# Editing a minibinder against plant eIF4A-I

How does a small helical protein hold on to a surface that is part oil and part salt? This site on eukaryotic initiation factor 4A-I, from flowering plants, mixes hydrophobic side chains with charged ones and exposed loop backbone. A binder has to cover the oily parts while offering partners to the polar groups it takes away from water.

The target sequence: MRGASLDLGDTLTSPSPPASHSHLSSGRHFYVAVDRLQFKMETLVDLLGVAGRRPSLPMVICCSSRDELDAVCSAVSNLSFISLSPLYSDQAEAERASILERFRQASTRWIQTHNADPEVESGSVDSKSCMIVVTDACLPLAASGESPLMARVLINYELPTKKETYFRRMSTCLAADGIVINMVVGGEVVTLKGLEESSGLVIAEMPINISEIL

The starting binder, 71 residues long: DIDALERAVERLRDRNPEGSEELQFRIRLLRRLRRFLYYPDDDFDEEDREFFERVFRRLLRRFRRIVERLQ

Modelled complex:
């Protein structure tokens, strides 16, 4: 049974897309399979332990409810290497604006560090990665003059059921070279396949060595 | 099989502690997936089960190759 399911079944792709580099190389869209919902938070924390120790790394976690946002924020606040800011309803406009501006500044520091600008000196080894946790209702609004977040990593903690939600999270939160990681639990495989089919995207299994995609 | 890989990863951690964190993450994922395959919930349909079984087998195979290369 060596590879019957490896060629295409596990990637949820089948047709011949015109630019199909994603399932033969590092693409932009990935999933992490989690067997059960009760282990989803633990898996998120494990993932952040291997991905999020990169100084100034700009990350966004998208949730679909306030309860999920609160739970994620509670768990992530225990991680000393991440600077966390939530975006939710009923938040003061000044606080929201401050969070958005700080994240934009962190993303700028990330870009400067990775463009080999050694005179900046702000990229110390002890700099924290920077994270926003946000619900769909609170994503940046271009119509309101808010700039995209420009994250290097976008984590869909709850898998979107509609391509419109998936694309809106990307367009508001993801940098041009950013990656999306989707957490998929048991019971969501049909949703994942449907999302791939409706969006035309290839969502591949995350590689064993995450440094290949970061 | 997984137990042998876990022991190999522990030996690799002794040689290269920094490089072992990603391997440890994957061991934890494999353990969670194996437990699901042994004790499946009645709520999951056959397509879910086949998907998670394929993921488990692929991760195990790829992980075994990586561990063998590093030894």
């Amino acid at each position: 049974m060596r590879g019957a399911s490896l060629d295409l079944g596990d990637t949820l792709t089948s047709p011949s897309p015109p630019a199909s580099h994603s399932h033969l190389s590092s693409g932009r869209h990935f999933y992490v399979a989690v067997d059960r919902l009760q282990f989803k938070m633990e898996t998120l924390v494990d993932l952040l332990g291997v991905a999020g120790r990169r100084p100034s790394l700009p990350m966004v976690i998208c949730c679909s409810s306030r309860d999920e946002l609160d739970a994620v924020c509670s768990a992530v606040s225990n991680l000393s290497f991440i600077s966390l800011s939530p975006l939710y309803s009923d938040q003061a406009e000044a606080e929201r604006a401050s969070i958005l501006e700080r994240f934009r500044q962190a993303s700028t520091r990330w870009i400067q560090t990775h463009n080999a600008d050694p005179e900046v000196e702000s990229g110390s080894v002890d700099s924290k990665s920077c994270m926003i946790v946000v619900t769909d209702a609170c994503l940046p609004l271009a119509a309101s003059g808010e700039s995209p977040l420009m994250a290097r990593v976008l984590i869909n903690y709850e898998l979107p059921t509609k391509k419109e939600t998936y694309f809106r999270r990307m367009s508001t939160c993801l940098a041009a070279d950013g990656i999306v990681i989707n957490m998929v639990v048991g019971g969501e495989v049909v949703t994942l396949k449907g999302l791939e089919e409706s969006s035309g995207l290839v969502i591949a299994e995350m590689p064993i060595n995450i440094s290949e995609i970061l | 099989d997984i137990d042998a890989l876990e022991r190999a990863v522990e030996r690799l951690r002794d040689r290269n502690p920094e490089g072992s964190e990603e391997l440890q993450f994957r061991i934890r994922l494999l353990r969670r997936l194996r437990r699901f395959l042994y004790y499946p919930d009645d709520d999951f349909d056959e397509e879910d089960r086949e998907f998670f079984e394929r993921v488990f087998r692929r991760l195990l195979r790829r992980f075994r190759r990586i561990v063998e290369r590093l030894q």

All structures and outcomes here are computed rather than measured, and real binding may differ.

## F51S+R54K

How does F51S+R54K alter the interaction? It is predicted to weaken greatly, so the starting design stays. In binder helix 3, Phe51 rests against target Tyr31, Val189 and Leu192, while binder Arg54 sits near the like-charged target Lys193. The variant has no reliable pose. Lysine keeps the charge, making the lost aromatic ring the likelier cause.

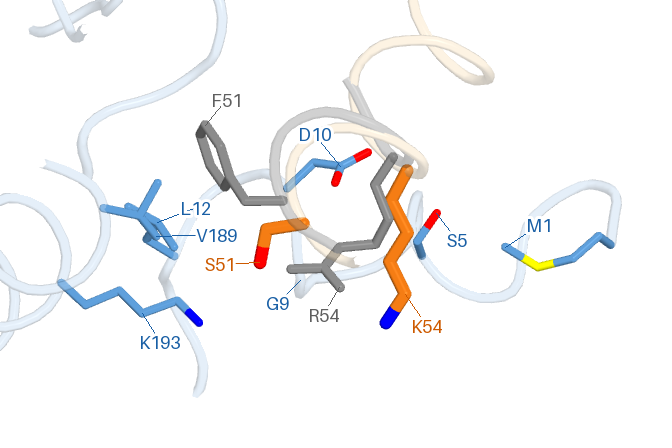
F51S+R54K laid onto the earlier pose near target Val189 and Lys193, with old side chains gray, new ones orange and target residues blue. Throughout, dashed lines are the polar contacts of just the one model drawn; the text counts only contacts that most of the models share.

## Y39E+R61W

Is Y39E+R61W a stronger binder than the best design so far? No, it is predicted to be equivalent, and is dropped. The backbone of binder loop residue Tyr39 hydrogen-bonds to target Arg36, which Glu39 only grazes. Binder position 61 makes no lasting contact either way.

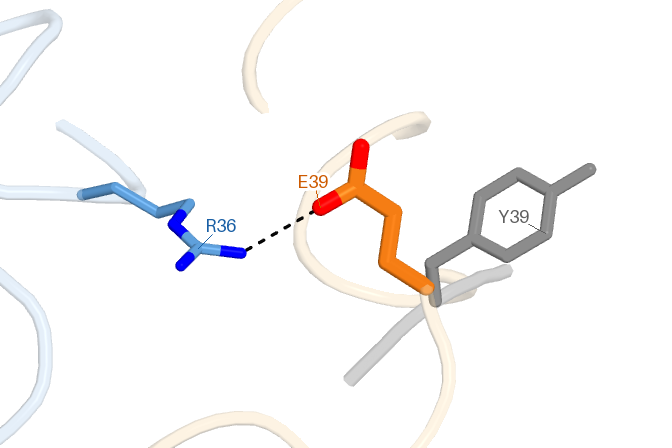
Y39E beside target Arg36.

## R26H+L29I

Is R26H+L29I a gain or a loss? A predicted gain, and both helix 2 edits are kept. Binder His26 still lies against target Ile208 but lacks arginine's hydrogen bonds to the backbone of target Pro207 and Ile208. Binder Ile29, like the leucine before it, only brushes target Val32 and Ala33. These contacts do not explain the improvement.

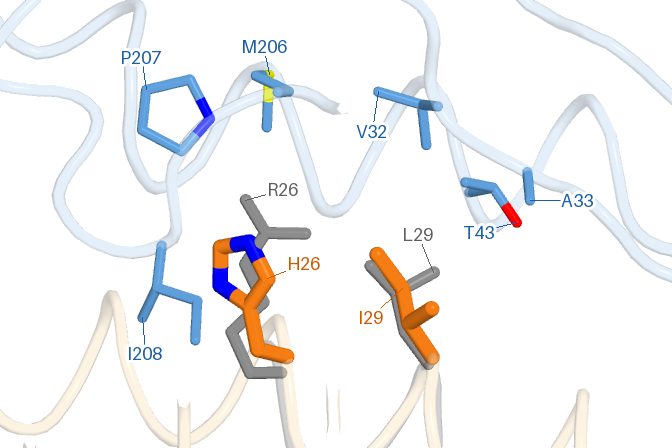
R26H+L29I with target Val32, Ala33, Pro207 and Ile208.

## P40Q+R62W

What does P40Q+R62W do to the interaction? It diminishes predicted binding and is discarded. In binder helix 3, Arg62 gives up a salt bridge with target Glu205 as tryptophan settles on target Ile208. In the binder loop, Gln40 loses proline's light touch on target Arg36, and neighbouring Tyr39 loses its hydrogen bond there. Either polar loss could be responsible.

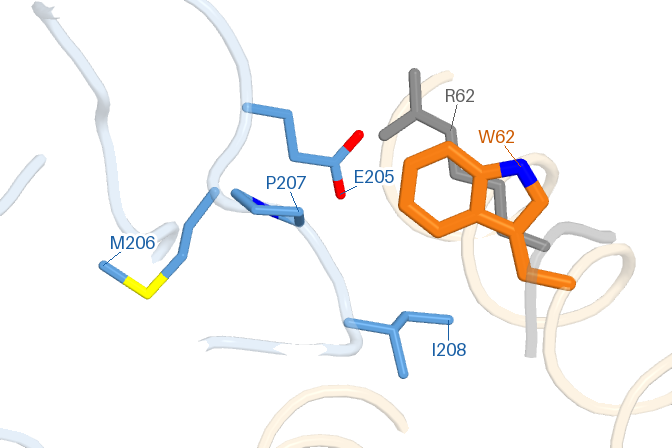
R62W beside target Glu205 through Ile208.

## H26L+L33Y

Does H26L+L33Y bind more strongly? No, it is predicted to be far weaker, and is rejected. Binder His26 had leaned on target Ile208, with binder Leu33 just reaching target Ala33. The variant cannot be placed confidently. A bulky tyrosine may not fit at 33, though the edits are not separated.

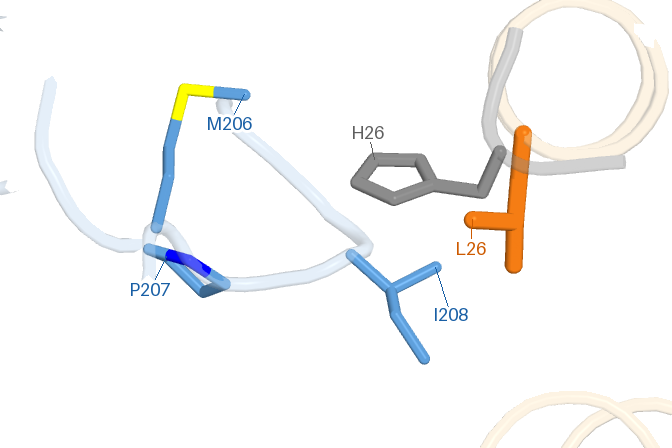
H26L near target Met206, Pro207 and Ile208.

## R28I+F51Y

Does R28I+F51Y help or hurt? It hurts badly in the prediction, leaving no trustworthy pose, and is dropped. Isoleucine cannot make binder Arg28's salt bridge to target Asp46. Binder Tyr51 would bring a hydroxyl toward target Val189 and Leu192, where burying a polar group may be costly.

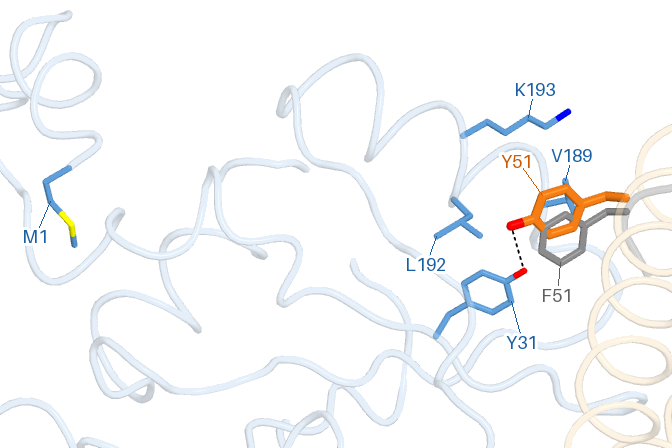
F51Y among target Tyr31, Val189 and Leu192.

## F52R+I66T

How does F52R+I66T change the interaction? Predicted binding falls sharply, and neither edit stays. In binder helix 3, Phe52 had covered target Ala33, Val34, Val185, Gly186 and Val189, while Ile66 met target Ile208. No dependable pose emerges, plausibly because both edits put polar groups on hydrophobic surface.

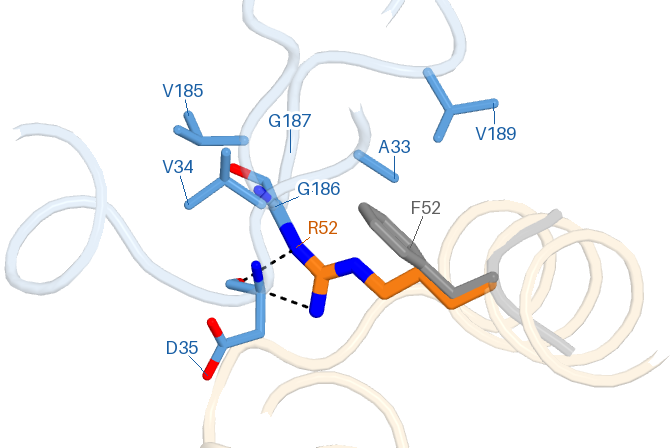
F52R with target Ala33, Val34, Val185 and Val189.

## F51W

Is F51W stronger than the best design so far? Yes, it is predicted to be stronger, and it carries forward. Binder Trp51 keeps the contacts with target Tyr31, Val189 and Leu192 and also reaches Ala33 and Val184 on the target's strands. Binder Arg58 gains a hydrogen bond to target Tyr31. This lone edit earns the credit, probably because the larger, mostly nonpolar ring fills the patch more completely.

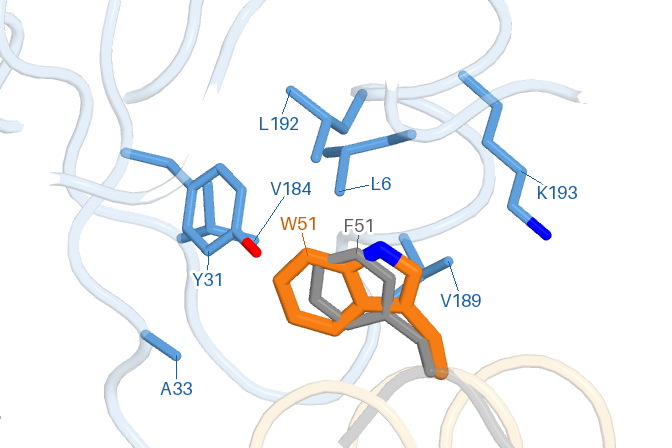
F51W among target Tyr31, Ala33, Val184, Val189 and Leu192.

## R28K+R58S

Does binding gain or lose from R28K+R58S? It is expected to gain, and both edits stay. Binder Lys28 preserves the salt bridge to target Asp46. Binder Ser58 hydrogen-bonds to target Glu205, replacing arginine's salt bridge there and its bond to target Tyr31. Elsewhere, binder His26 gains a bond to the backbone of target Ile208, and binder Arg62 settles against Glu205. The shorter side chains may let their neighbours seat better.

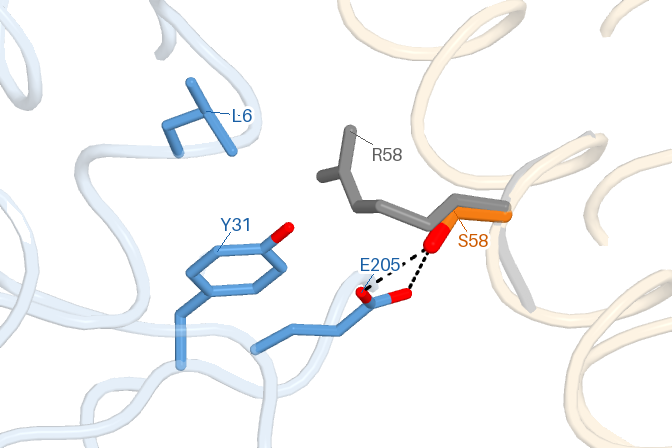
R58S near target Tyr31 and Glu205.

## L23M+R35N

What effect does L23M+R35N have? The modelled interaction is enhanced, and both helix 2 edits are adopted. Binder Met23 skims target Asn209 as well as the Ile208 that leucine grazed, while binder Asn35 gives up a faint contact with target Phe39. The benefit may be indirect: binder Phe25 now meets target Thr43, and binder Arg62 bonds to the backbone of target Met206, although binder Arg32 loses its salt bridge to target Asp46.

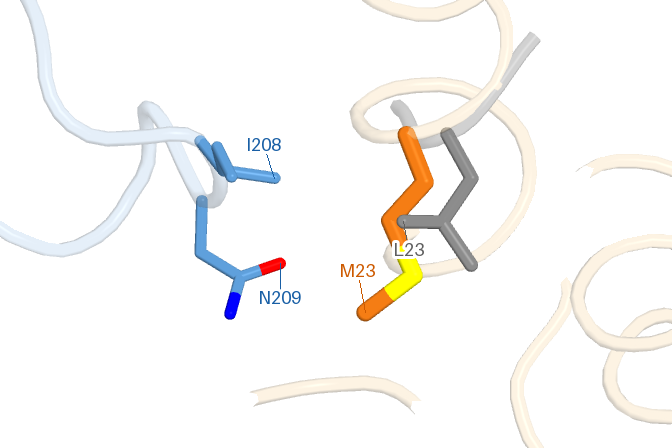
L23M beside target Ile208 and Asn209.

## M23V+R62M

Is M23V+R62M a stronger binder? No, it is computed to be weaker and is set aside. Binder Val23 stays at the margin. Binder Met62 lies against target Pro207 and Ile208 but forfeits arginine's salt bridge to target Glu205 and hydrogen bond to target Met206. Together with the R62W variant, this suggests that hydrophobic contact does not replace those polar links.

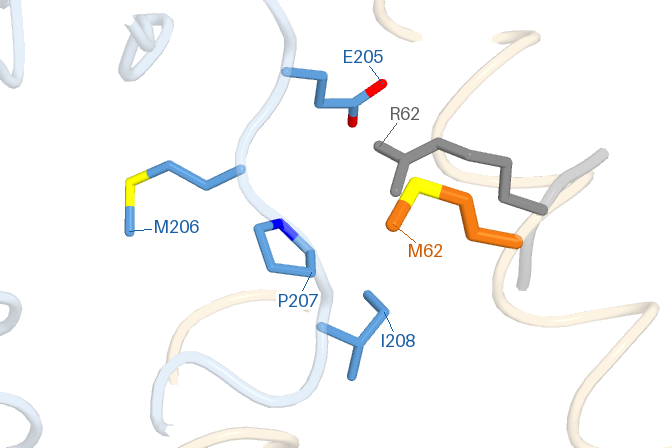
R62M near target Glu205 through Ile208, with the old binder laid onto the new pose.

## E18Q+Q24L

Is E18Q+Q24L a gain or a loss? Seemingly neither, as predicted binding holds level, and the edits are not kept. Binder Gln18 adds a hydrogen bond to the backbone of target Val50, where glutamate had no steady contact, to no evident benefit. Binder position 24 remains out of contact.

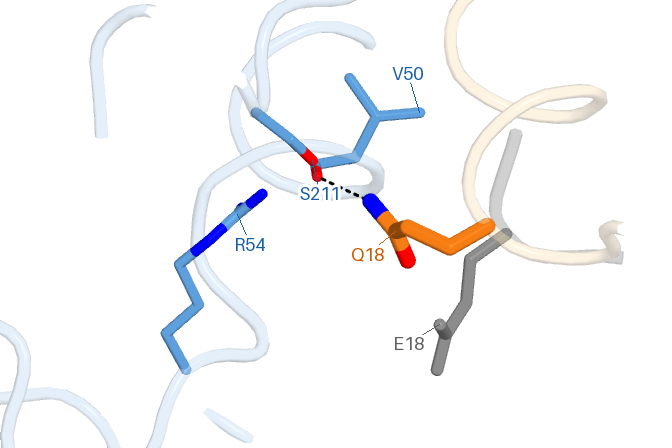
E18Q with target Val50, Arg54 and Ser211.

## E22M+D48H

How does E22M+D48H alter the interaction? It is predicted to be diminished, so the variant is dropped. Binder Glu22 had a salt bridge to target Arg54 and hydrogen bonds to target Ile210 and Ser211, whereas methionine retains only packing. Binder Asp48 had bonded to the backbone of target Gly187 and Val189, and histidine bonds to target Gly186 instead. Both carboxylates appear well matched to these polar groups, but their shares of the loss are unknown.

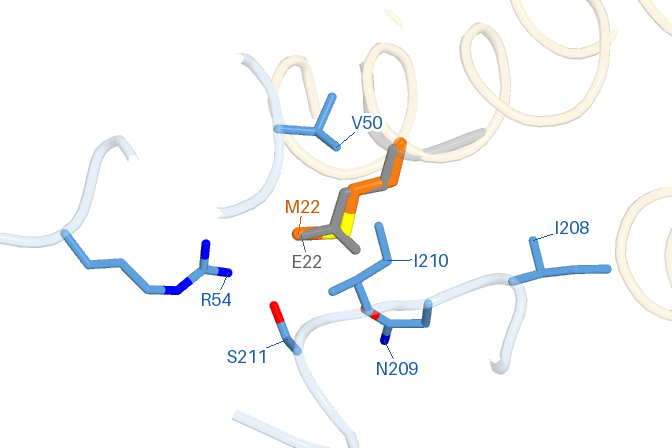
E22M with target Arg54, Asn209, Ile210 and Ser211.

## P40R+F63L

Does P40R+F63L outdo the best design so far? No, predicted binding is about equal, and neither edit is kept. Binder Arg40 finds no steady partner where proline grazed target Arg36, and binder Leu63 touches target Ile208 as phenylalanine did. Salt bridges gained elsewhere may offset lost packing and a lost hydrogen bond.

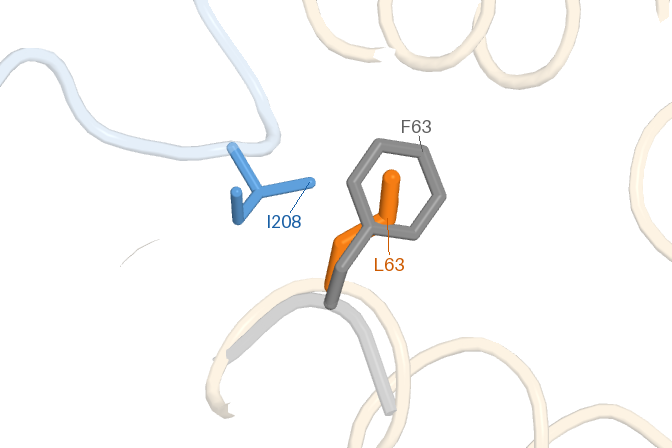
F63L beside target Ile208.

## K28I+F44A

Does K28I+F44A help or hurt? The prediction is a wash, and the variant is passed over. Binder Ile28 loses lysine's salt bridges to target Glu42 and Asp46, and binder loop residue Ala44 loses phenylalanine's contact with target Gly186. Tolerance of isoleucine here points toward F51Y as the problem in R28I+F51Y, although the surrounding design has changed.

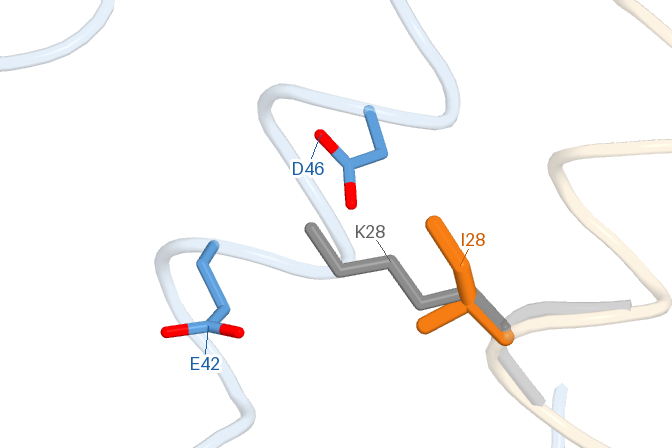
K28I near target Glu42 and Asp46.

## H26M+R32N

What does H26M+R32N do to the interaction? It leaves predicted binding essentially unaltered and is not adopted. Binder Met26 stays against target Ile208 without histidine's hydrogen bond, and binder Asn32 loses arginine's links to target Glu42 and Thr43. New contacts from binder Gly19, Glu22 and Met23 to target Asn209 may compensate.

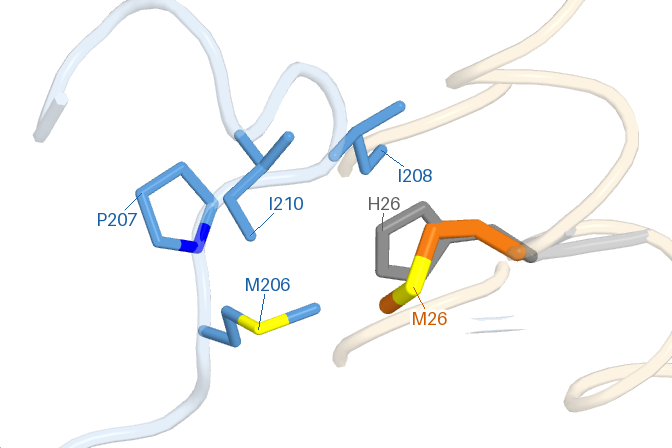
H26M with target Met206, Pro207, Ile208 and Ile210.

## H26G+R65A

Is H26G+R65A a stronger binder? No, it is modelled as equivalent and is not kept. Binder Gly26 loses contact with target Ile208, while the same new contacts to target Asn209 appear. Binder position 65 has no steady partner before or after. Since the side chain at 26 seems dispensable, L33Y becomes the likelier culprit in H26L+L33Y.

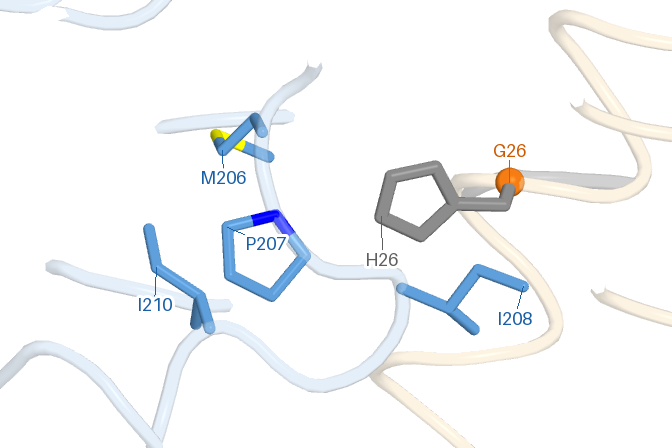
H26G with target Met206, Pro207, Ile208 and Ile210.

## R26H+R28K+L29I+L23M+R35N+F51W+R58S

The best design overall is the one reached with L23M+R35N. It carries these seven edits and is predicted to bind far better than the start.

Its sequence: DIDALERAVERLRDRNPEGSEEMQFHIKILRRLRNFLYYPDDDFDEEDREWFERVFRSLLRRFRRIVERLQ

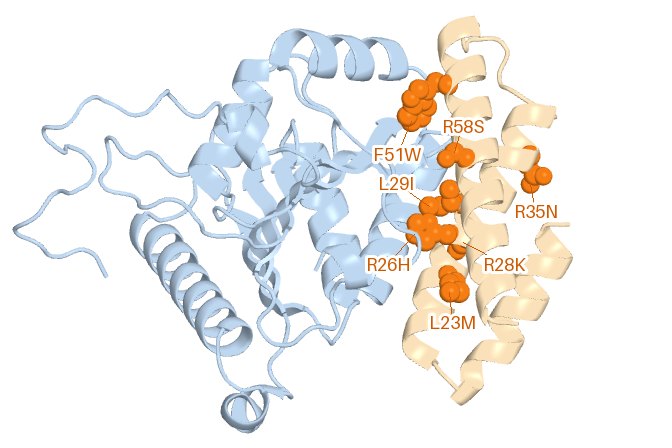
The final complex, with the target pale blue, the binder pale orange and side chains that differ from the start as orange spheres.

## What this target wants

The predictions favor large aromatic side chains at binder positions 51 and 52, covering the hydrophobic patch around target Tyr31 and Val189. Tryptophan at 51 has the clearest support, since it alone was tested singly. Binder Phe25, never edited, covers further surface at target Leu47 and Val50, while binder Leu59, Phe63 and Ile66 gather around target Ile208.

Around these contacts, the predictions favor charged side chains that also hydrogen-bond to target backbone: binder Glu22, Asp48 and Arg62. Lys28 and Ser58 are favored as a pair, but not every salt bridge seems necessary, and binder positions 26, 28, 32 and 44 each gave up contacts in variants that held level.

The changes to avoid, all inferred from paired edits, are serine or tyrosine at binder position 51, polar replacements at 52 and 66, tyrosine at 33, hydrophobic replacements for Arg62, and removal of the carboxylates at 22 and 48.